The target is a YcxB-like protein domain-containing protein from Levilactobacillus.

Target sequence: MEDEPMTVTLEYTLSDVRQLFWHTTGRSLLALLTPLWIILTCTEYYTALLPLGWISGETIVLVVAEIGYITYYGNRWAHQYLQQWRNVWDGPTTFAFFDDRVVMHYFNEKTTIYYQQLYRVKKTHSAFYLRLNRHRTLLFRKRELPIDLRRFLTRLAKTRH

Starting binder sequence: SPPPPSPSEAFARRLRLFAKIMKLVGSYIDKNPGRSFGSVEDDTPEEKLLDELLKAVQDYLDN

Predicted structure:
């Protein structure tokens, strides 16, 4: 019973990798940089006596441009991530979850990742992220997972840091 | 004390700061693919980015 893995076969898209970027890095960068521009606007209003309308308009333009630049870098990140994990992202990949490891099967290759090696297991509203290290993360969308596997990954997220 | 900058001069200053900040952020993303921002025991790249951002902002405000 415990030796039988829970399996799922997934096929990822570029959109999934972009979502991964925004969850891991992009949202945090926006949360850092956007308040910075707001603070600078307030500082310039009080110290340089520039018209608030001009400063506010320019700040909005710069925040919009910041989002565009981060999106550009996020797309480059997504392409680099796909190159590193091409076999996982280039077609269906079967994941077999054992008690102590997950085995990835694609074509005639397999890769074994022990849960002790995971940097962190994170559960969000829509997905589980299994972080192998600072640079590699496996994404599992909840809607594609059977209930048994969702329960297992939830337990794993609670017991693994 | 210098006169207040014109709106075009003020915008040029902010554009230079914006370009510097985006260059720092881009470099961070390129050197750290797949990394979650500020979420781990080793925050050295995030600390370096924050330090560089604060220096750029301080230089801008001191100018």
């Amino acid at each position: 019973m415990e030796d039988e893995p829970m399996t799922v076969t997934l096929e990822y898209t570029l959109s999934d990798v972009r979502q991964l970027f925004w969850h891991t890095t992009g949202r945090s960068l926006l949360a850092l940089l956007t308040p910075l521009w707001i603070i600078l606007t307030c500082t310039e209003y009080y110290t340089a006596l520039l018209p608030l309308g001009w400063i506010s308009g320019e700040t909005i333009v710069l925040v919009v441009a910041e989002i565009g630049y981060i999106t550009y870098y996020g797309n480059r990140w997504a392409h680099q991530y796909l190159q590193q994990w091409r076999n996982v992202w280039d077609g269906p990949t079967t994941f077999a979850f054992f008690d102590d490891r997950v085995v990835m099967h694609y074509f005639n290759e397999k890769t074994t990742i022990y849960y002790q090696q995971l940097y962190r297991v994170k559960k969000t509203h829509s997905a589980f992220y299994l972080r192998l290290n600072r640079h590699r993360t496996l994404l599992f969308r909840k809607r594609e997972l059977p209930i048994d596997l969702r329960r297992f990954l939830t337990r794993l997220a609670k017991t693994r840091h | 004390s210098p006169p207040p900058p014109s709106p075009s001069e003020a915008f040029a200053r902010r554009l230079r700061l914006f370009a510097k900040i985006m260059k720092l952020v881009g470099s961070y993303i390129d050197k750290n693919p797949g990394r979650s921002f500020g979420s781990v025991e080793d925050d050295t790249p995030e600390e370096k980015l924050l330090d560089e951002l604060l220096k750029a902002v301080q230089d801008y405000l001191d100018n």

All structures and outcomes here come from computational prediction, and none has been tested experimentally.

## Variant 1

How does the starting binder respond to I29→Y/N32→R?

It ranks far lower, and both edits are dropped. I29, in the binder's first helix, rests against target F21, L29, Y73 and W77. Tyrosine keeps L29 and reaches T25 but leaves the aromatic residues, while loop residue 32 gives up a faint contact with target H135. The binder moves, losing backbone hydrogen bonds from its loop to target T24 and T25. Tyrosine may be too bulky here, though arginine could share the blame.

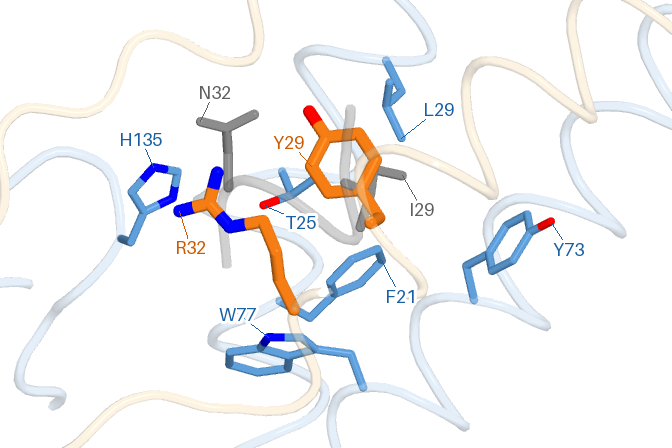
I29→Y/N32→R near target F21, T25, L29, Y73, W77 and H135, with old side chains gray, new ones orange and target residues blue. Each close-up shows one of several predicted models, with close polar atoms joined by dashes; some don't hold up in repeat predictions, and the text doesn't count them.

## Variant 2

What happens with L17→V/L49→D?

The pair ranks much worse than the running best, and the model cannot place the binder reliably. Beforehand, L17 in the first helix lies against target W37, and L49 in the second grazes target L29. Valine shortens one hydrophobic side chain and aspartate puts a charge near a nonpolar surface, so either could be responsible.

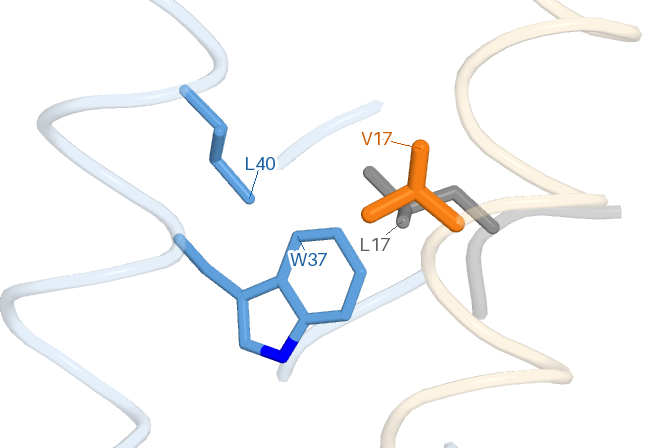
L17→V with target W37 and L40.

## Variant 3

Does A10→I/F18→I help or hurt?

It is expected to hurt severely, again leaving no dependable bound structure. Both sites lie in the first helix. A10 only brushes target L50, whereas F18 spreads across target W37, L62, A65, E66 and Y69. Losing that broad ring is a plausible cause, but this variant cannot separate it from the added bulk at position 10.

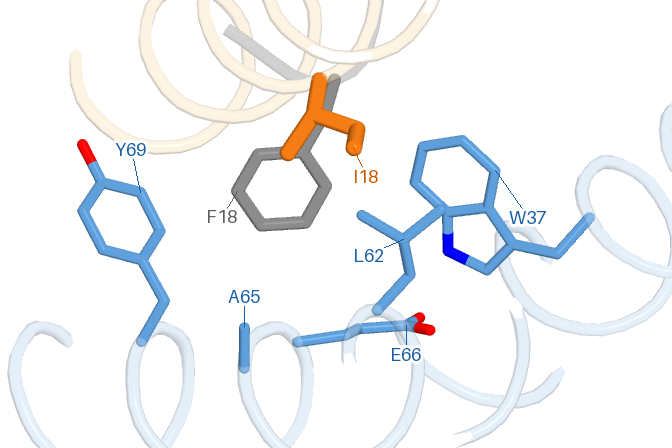
F18→I among target W37, L62, A65, E66 and Y69.

## Variant 4

Where does D30→A/F37→M rank?

It ranks below the running best. Alanine removes the salt bridge between D30, at the end of the first helix, and target R76. In the loop, methionine keeps F37's contacts with target S28 and L29, but loses L32 and a backbone hydrogen bond with T24. Binder Y28 gains contact with target L29, yet both edited sites give something up, and neither can be singled out.

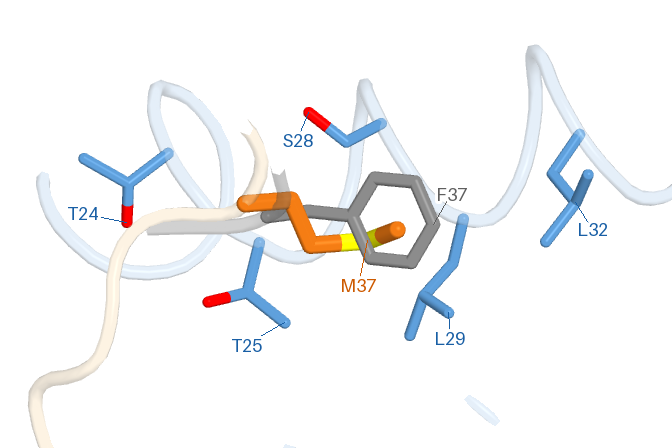
F37→M near target T24, T25, S28, L29 and L32, with the old binder superimposed on the new pose.

## Variant 5

What is predicted for L15→Y?

Predicted binding is essentially unchanged, so leucine stays. L15, in the first helix, hardly reaches target L62, while tyrosine lies against both L62 and E58. Binder F11 and R14 also gain contacts. The site seems to have room for a ring, but more contact does not automatically improve a design.

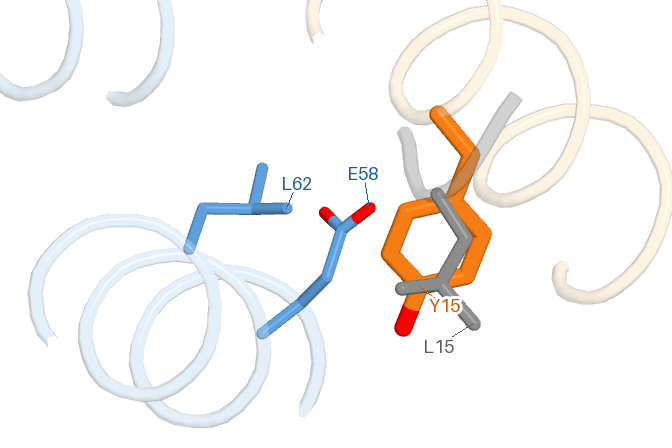
L15→Y beside target E58 and L62.

## Variant 6

How does D43→E fare?

It ranks higher and becomes the running best. Neither aspartate nor glutamate at this loop position makes a lasting contact with the target, so contacts do not explain the gain. The longer side chain might alter the loop's preferred shape.

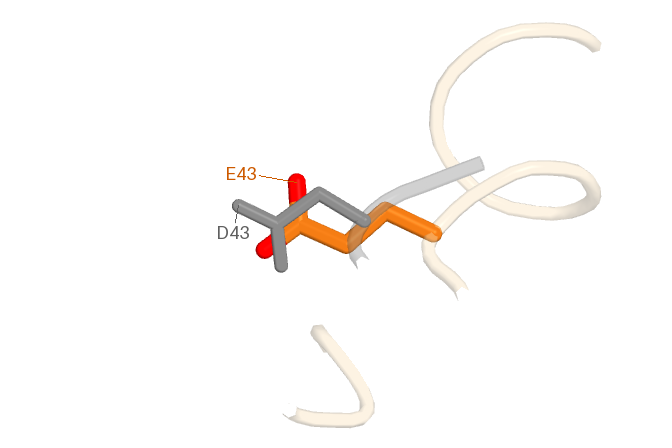
D43→E, with no target residue near enough to show.

## Variant 7

With E43 in place, what does G34→S/S36→K do?

It is predicted to weaken binding greatly and is discarded. In the running best, the binder's loop forms backbone hydrogen bonds from G34 to target Q80 and from S36 to target R134, and S36 also touches T24. All of these disappear: serine 34 meets target H135, and lysine 36 only skims Q84. First-helix contacts rearrange too. The loop may need glycine's flexibility, a small residue at 36, or both.

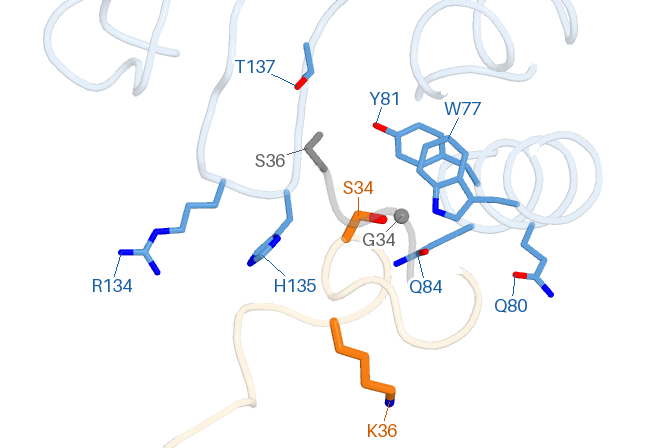
G34→S/S36→K near target W77, Q80, Q84, R134 and H135.

## Variant 8

What is the effect of F18→M?

The complex is predicted to be strongly destabilized. Methionine still reaches target W37, L62, E66 and Y69, but misses A65. Further along the binder, V25, P33 and S36 lose their contacts with target Y73, Q80 and T24, respectively. As a lone edit, this suggests that hydrophobicity is not enough at position 18, where a broad, rigid ring probably fills the site better than a flexible chain.

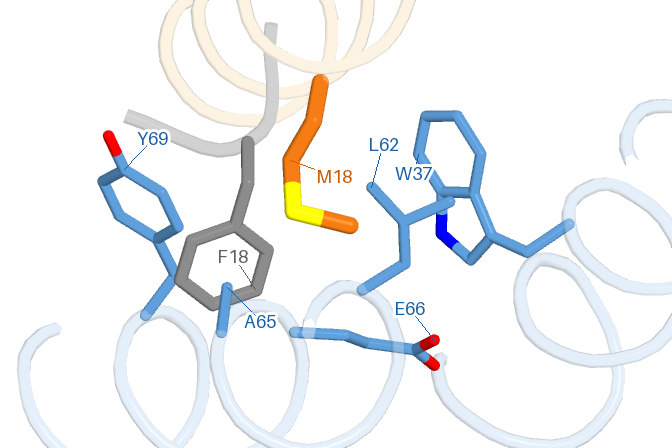
F18→M among target W37, L62, A65, E66 and Y69.

## Variant 9

How does F11→L compare with the running best?

It ranks worse, and phenylalanine is retained. Either side chain, early in the first helix, rests against target E58, and the one loss is distant, between binder V25 and target Y73. The local contacts offer little explanation, though a ring may cover this surface more fully than leucine.

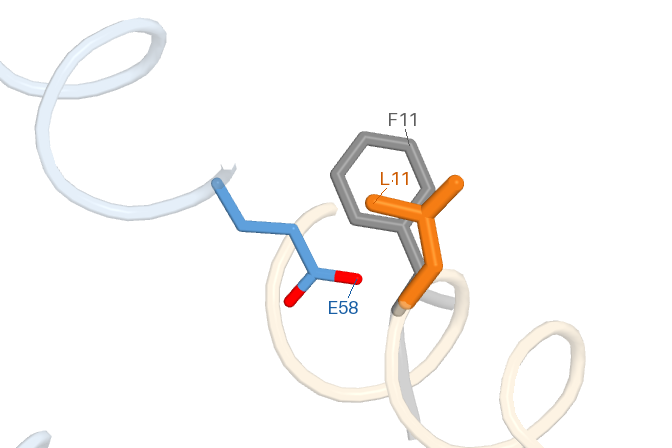
F11→L beside target E58.

## Variant 10

What follows from P33→V?

Predicted binding weakens sharply. P33, near the start of the binder's loop, touches target Q80 and makes backbone hydrogen bonds to Q84 and H135. Valine touches W77 and Q80 but loses those bonds. The binder settles differently, with I29 gaining contacts while P7, F18 and I21 lose some. Proline restricts its backbone, which may hold the loop in a shape suited to hydrogen bonding.

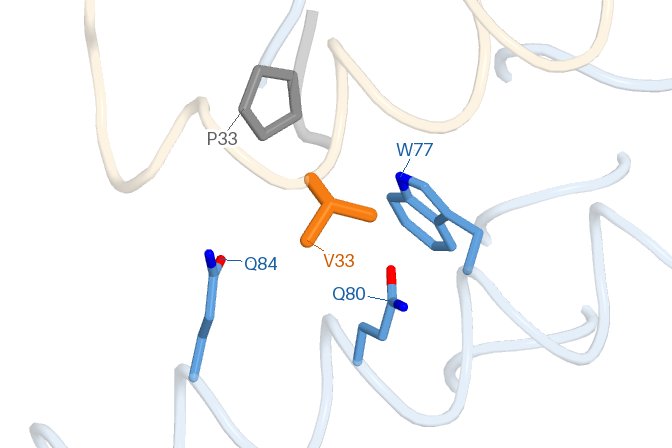
P33→V near target W77, Q80 and Q84.

## Variant 11

Is R35→F/D42→E expected to help or hurt?

It is expected to hurt considerably. Binder R35 touches target H135 and makes backbone hydrogen bonds to T25 and W77, although it sits near the like charge of R134. Phenylalanine removes that potential repulsion but keeps only the T25 bond. Further along the loop, glutamate loses D42's salt bridge with target R134, and the binder changes position. Either edit could have unsettled the loop.

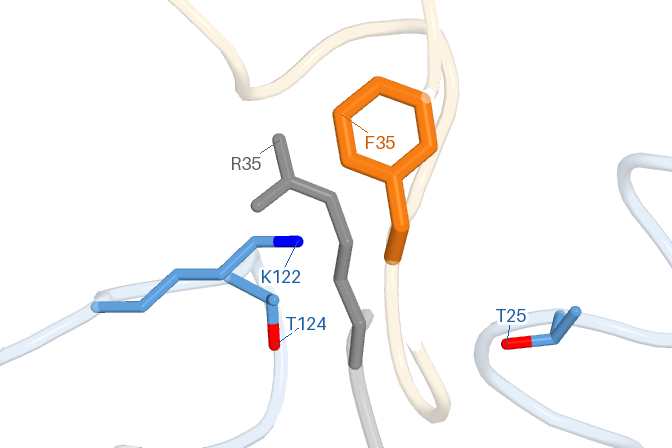
R35→F near target T25, K122 and T124, with the old binder superimposed on the new pose.

## Variant 12

What does K55→F do to the complex?

It is predicted to stabilize the complex and is carried forward. K55, in the second helix, has no persistent partner, whereas phenylalanine lies against target Y119, R131 and R134. The binder repositions, gaining some first-helix contacts and losing others. Lysine is a poor match for a positive patch, while an aromatic ring can sit against tyrosine and the flat ends of arginines, which probably contributes to the gain.

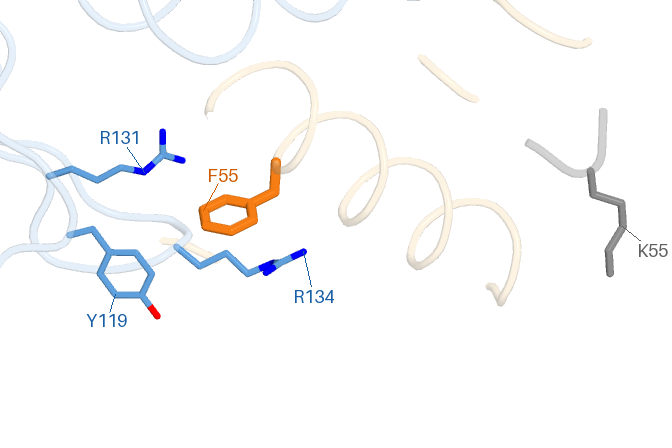
K55→F with target Y119, R131 and R134, the old binder superimposed on the new pose.

## Variant 13

Building on F55, how does E43→S/Q58→H rank?

It ranks better, making this the running best. Position 43 still has no regular target contact. In the second helix, Q58 touches target T24 and S28 and hydrogen-bonds to R131 and the T24 backbone. Histidine keeps the R131 bond, lies against H23, T24 and R131, and bonds to S28 through the backbone. Binder R14 also gains a hydrogen bond to target T41. A polar ring seems suited to this mixed surface, but serine may contribute, since position 43 has mattered before without touching the target.

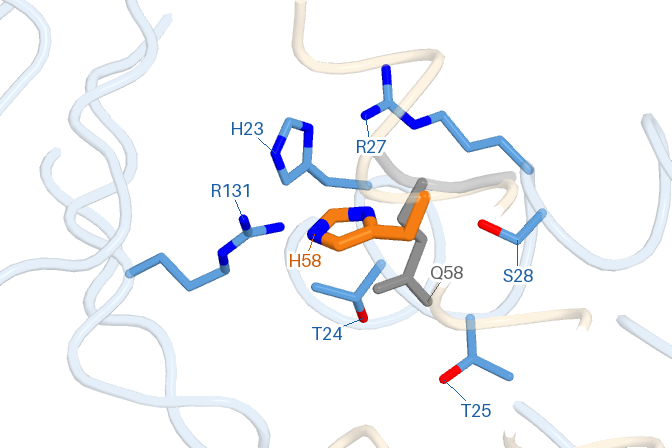
Q58→H among target H23, T24, S28 and R131.

## Variant 14

With S43 and H58 added, what happens with R35→L?

Binding is predicted to weaken, so arginine stays. Leucine settles against target F21 and W77 but gives up the H135 contact and the backbone hydrogen bond to W77. Neighboring binder S36 also loses its contact and hydrogen bond with target T24. A hydrophobic side chain here may pull the loop away from its polar partners, which would also fit the earlier variant containing F35.

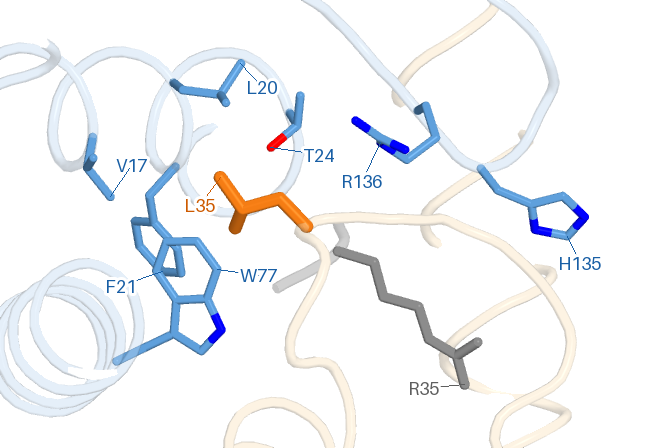
R35→L near target F21, T24, W77 and H135.

## Variant 15

What difference does D30→N make?

The variant ranks about level with the running best and is not adopted. Neutral asparagine trades the salt bridge with target R76 for a glancing contact, while binder P33 gains contact with target Q80. The bridge therefore looks dispensable in this design. That hints at F37→M as the trouble in variant 4, although alanine at 30 was never tried alone.

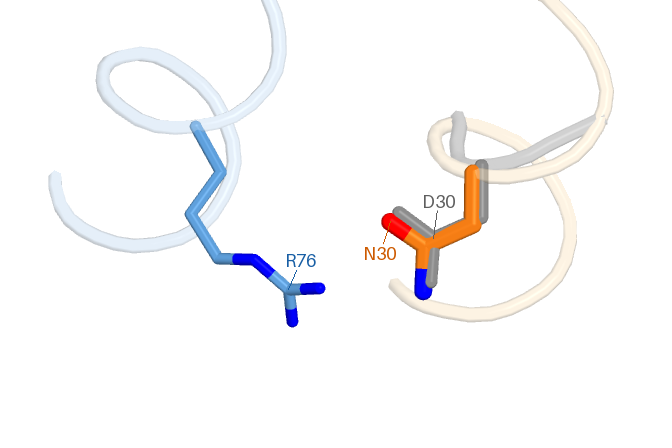
D30→N beside target R76.

## Variant 16

How does F11→Y fare?

Predicted binding hardly changes, and F11 remains. Phenylalanine now touches target E58 and L62, while tyrosine keeps only E58, and binder R14 loses its links to target L40 and T41. Since leucine ranks lower at this position and tyrosine does not, the aromatic ring appears to be the useful feature.

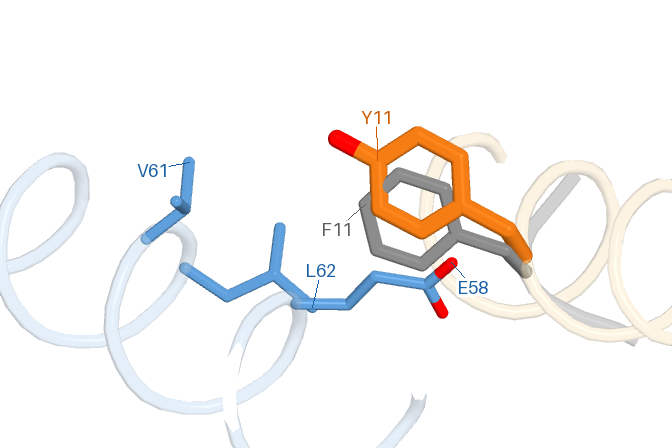
F11→Y near target E58, V61 and L62.

## Variant 17

And what of F18→W?

It ranks much the same as the running best, which keeps phenylalanine. Tryptophan retains target W37, L62, A65 and E66, loses Y69, and adds a hydrogen bond to the L62 backbone. Elsewhere, binder M22 and D30 gain contacts while R14 and S36 lose hydrogen bonds. Set beside methionine and the pair containing isoleucine, this suggests that the site prefers an aromatic ring and can take a larger one.

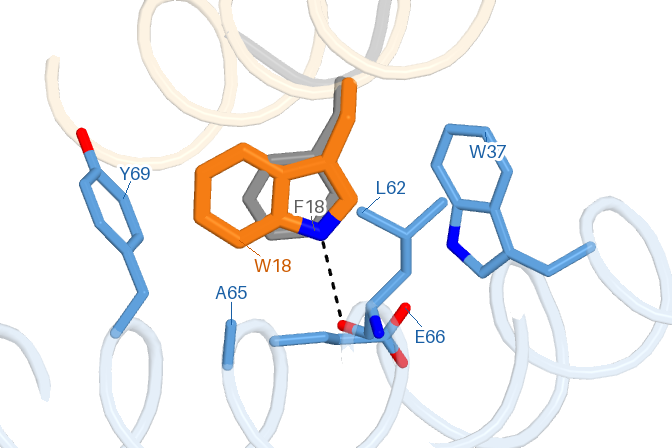
F18→W among target W37, L62, A65, E66 and Y69.

## The overall best design

The best design is variant 13, which carries D43→S/K55→F/Q58→H relative to the start. It ranks far higher than the starting binder, and its interface is predicted with confidence.

Final binder sequence: SPPPPSPSEAFARRLRLFAKIMKLVGSYIDKNPGRSFGSVEDSTPEEKLLDELLFAVHDYLDN

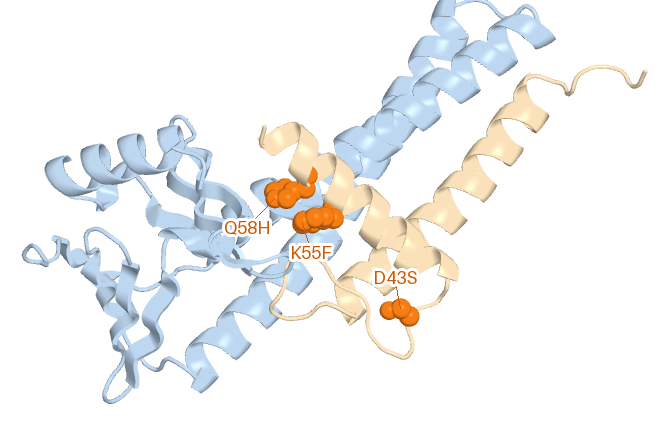
The final complex, with the target pale blue, the binder pale orange and the side chains that differ from the start as orange spheres.

## What this target wants

Along the binder's first helix, the predictions favor aromatic rings at position 18, against target W37, L62, A65, E66 and Y69, and at position 11, against E58 and L62. Between them, binder R14 forms salt bridges with target E44 and E58, though it was never edited. Aliphatic L17 and I29 meet target aromatics and look worth keeping, on the evidence of paired edits only. Positions 15 and 30 show some tolerance.

In the loop, the predictions favor P33 and R35 and, less certainly, G34, S36 and F37, a stretch that makes backbone hydrogen bonds to target T25, W77, Q84, H135 and R136. At position 43, glutamate ranks above aspartate, and serine has no separate test.

On the second helix, they favor phenylalanine over lysine at 55, against target R131 and R134, and probably histidine at 58, beside H23, T24 and R131. The binder's unedited acids D51, E52, D59 and D62 complement the target's arginines there.

The changes to avoid, going by these predictions, are removing the rings at 11 and 18, placing a hydrophobic residue at 35, and trading the loop's backbone hydrogen bonds for nonpolar contact.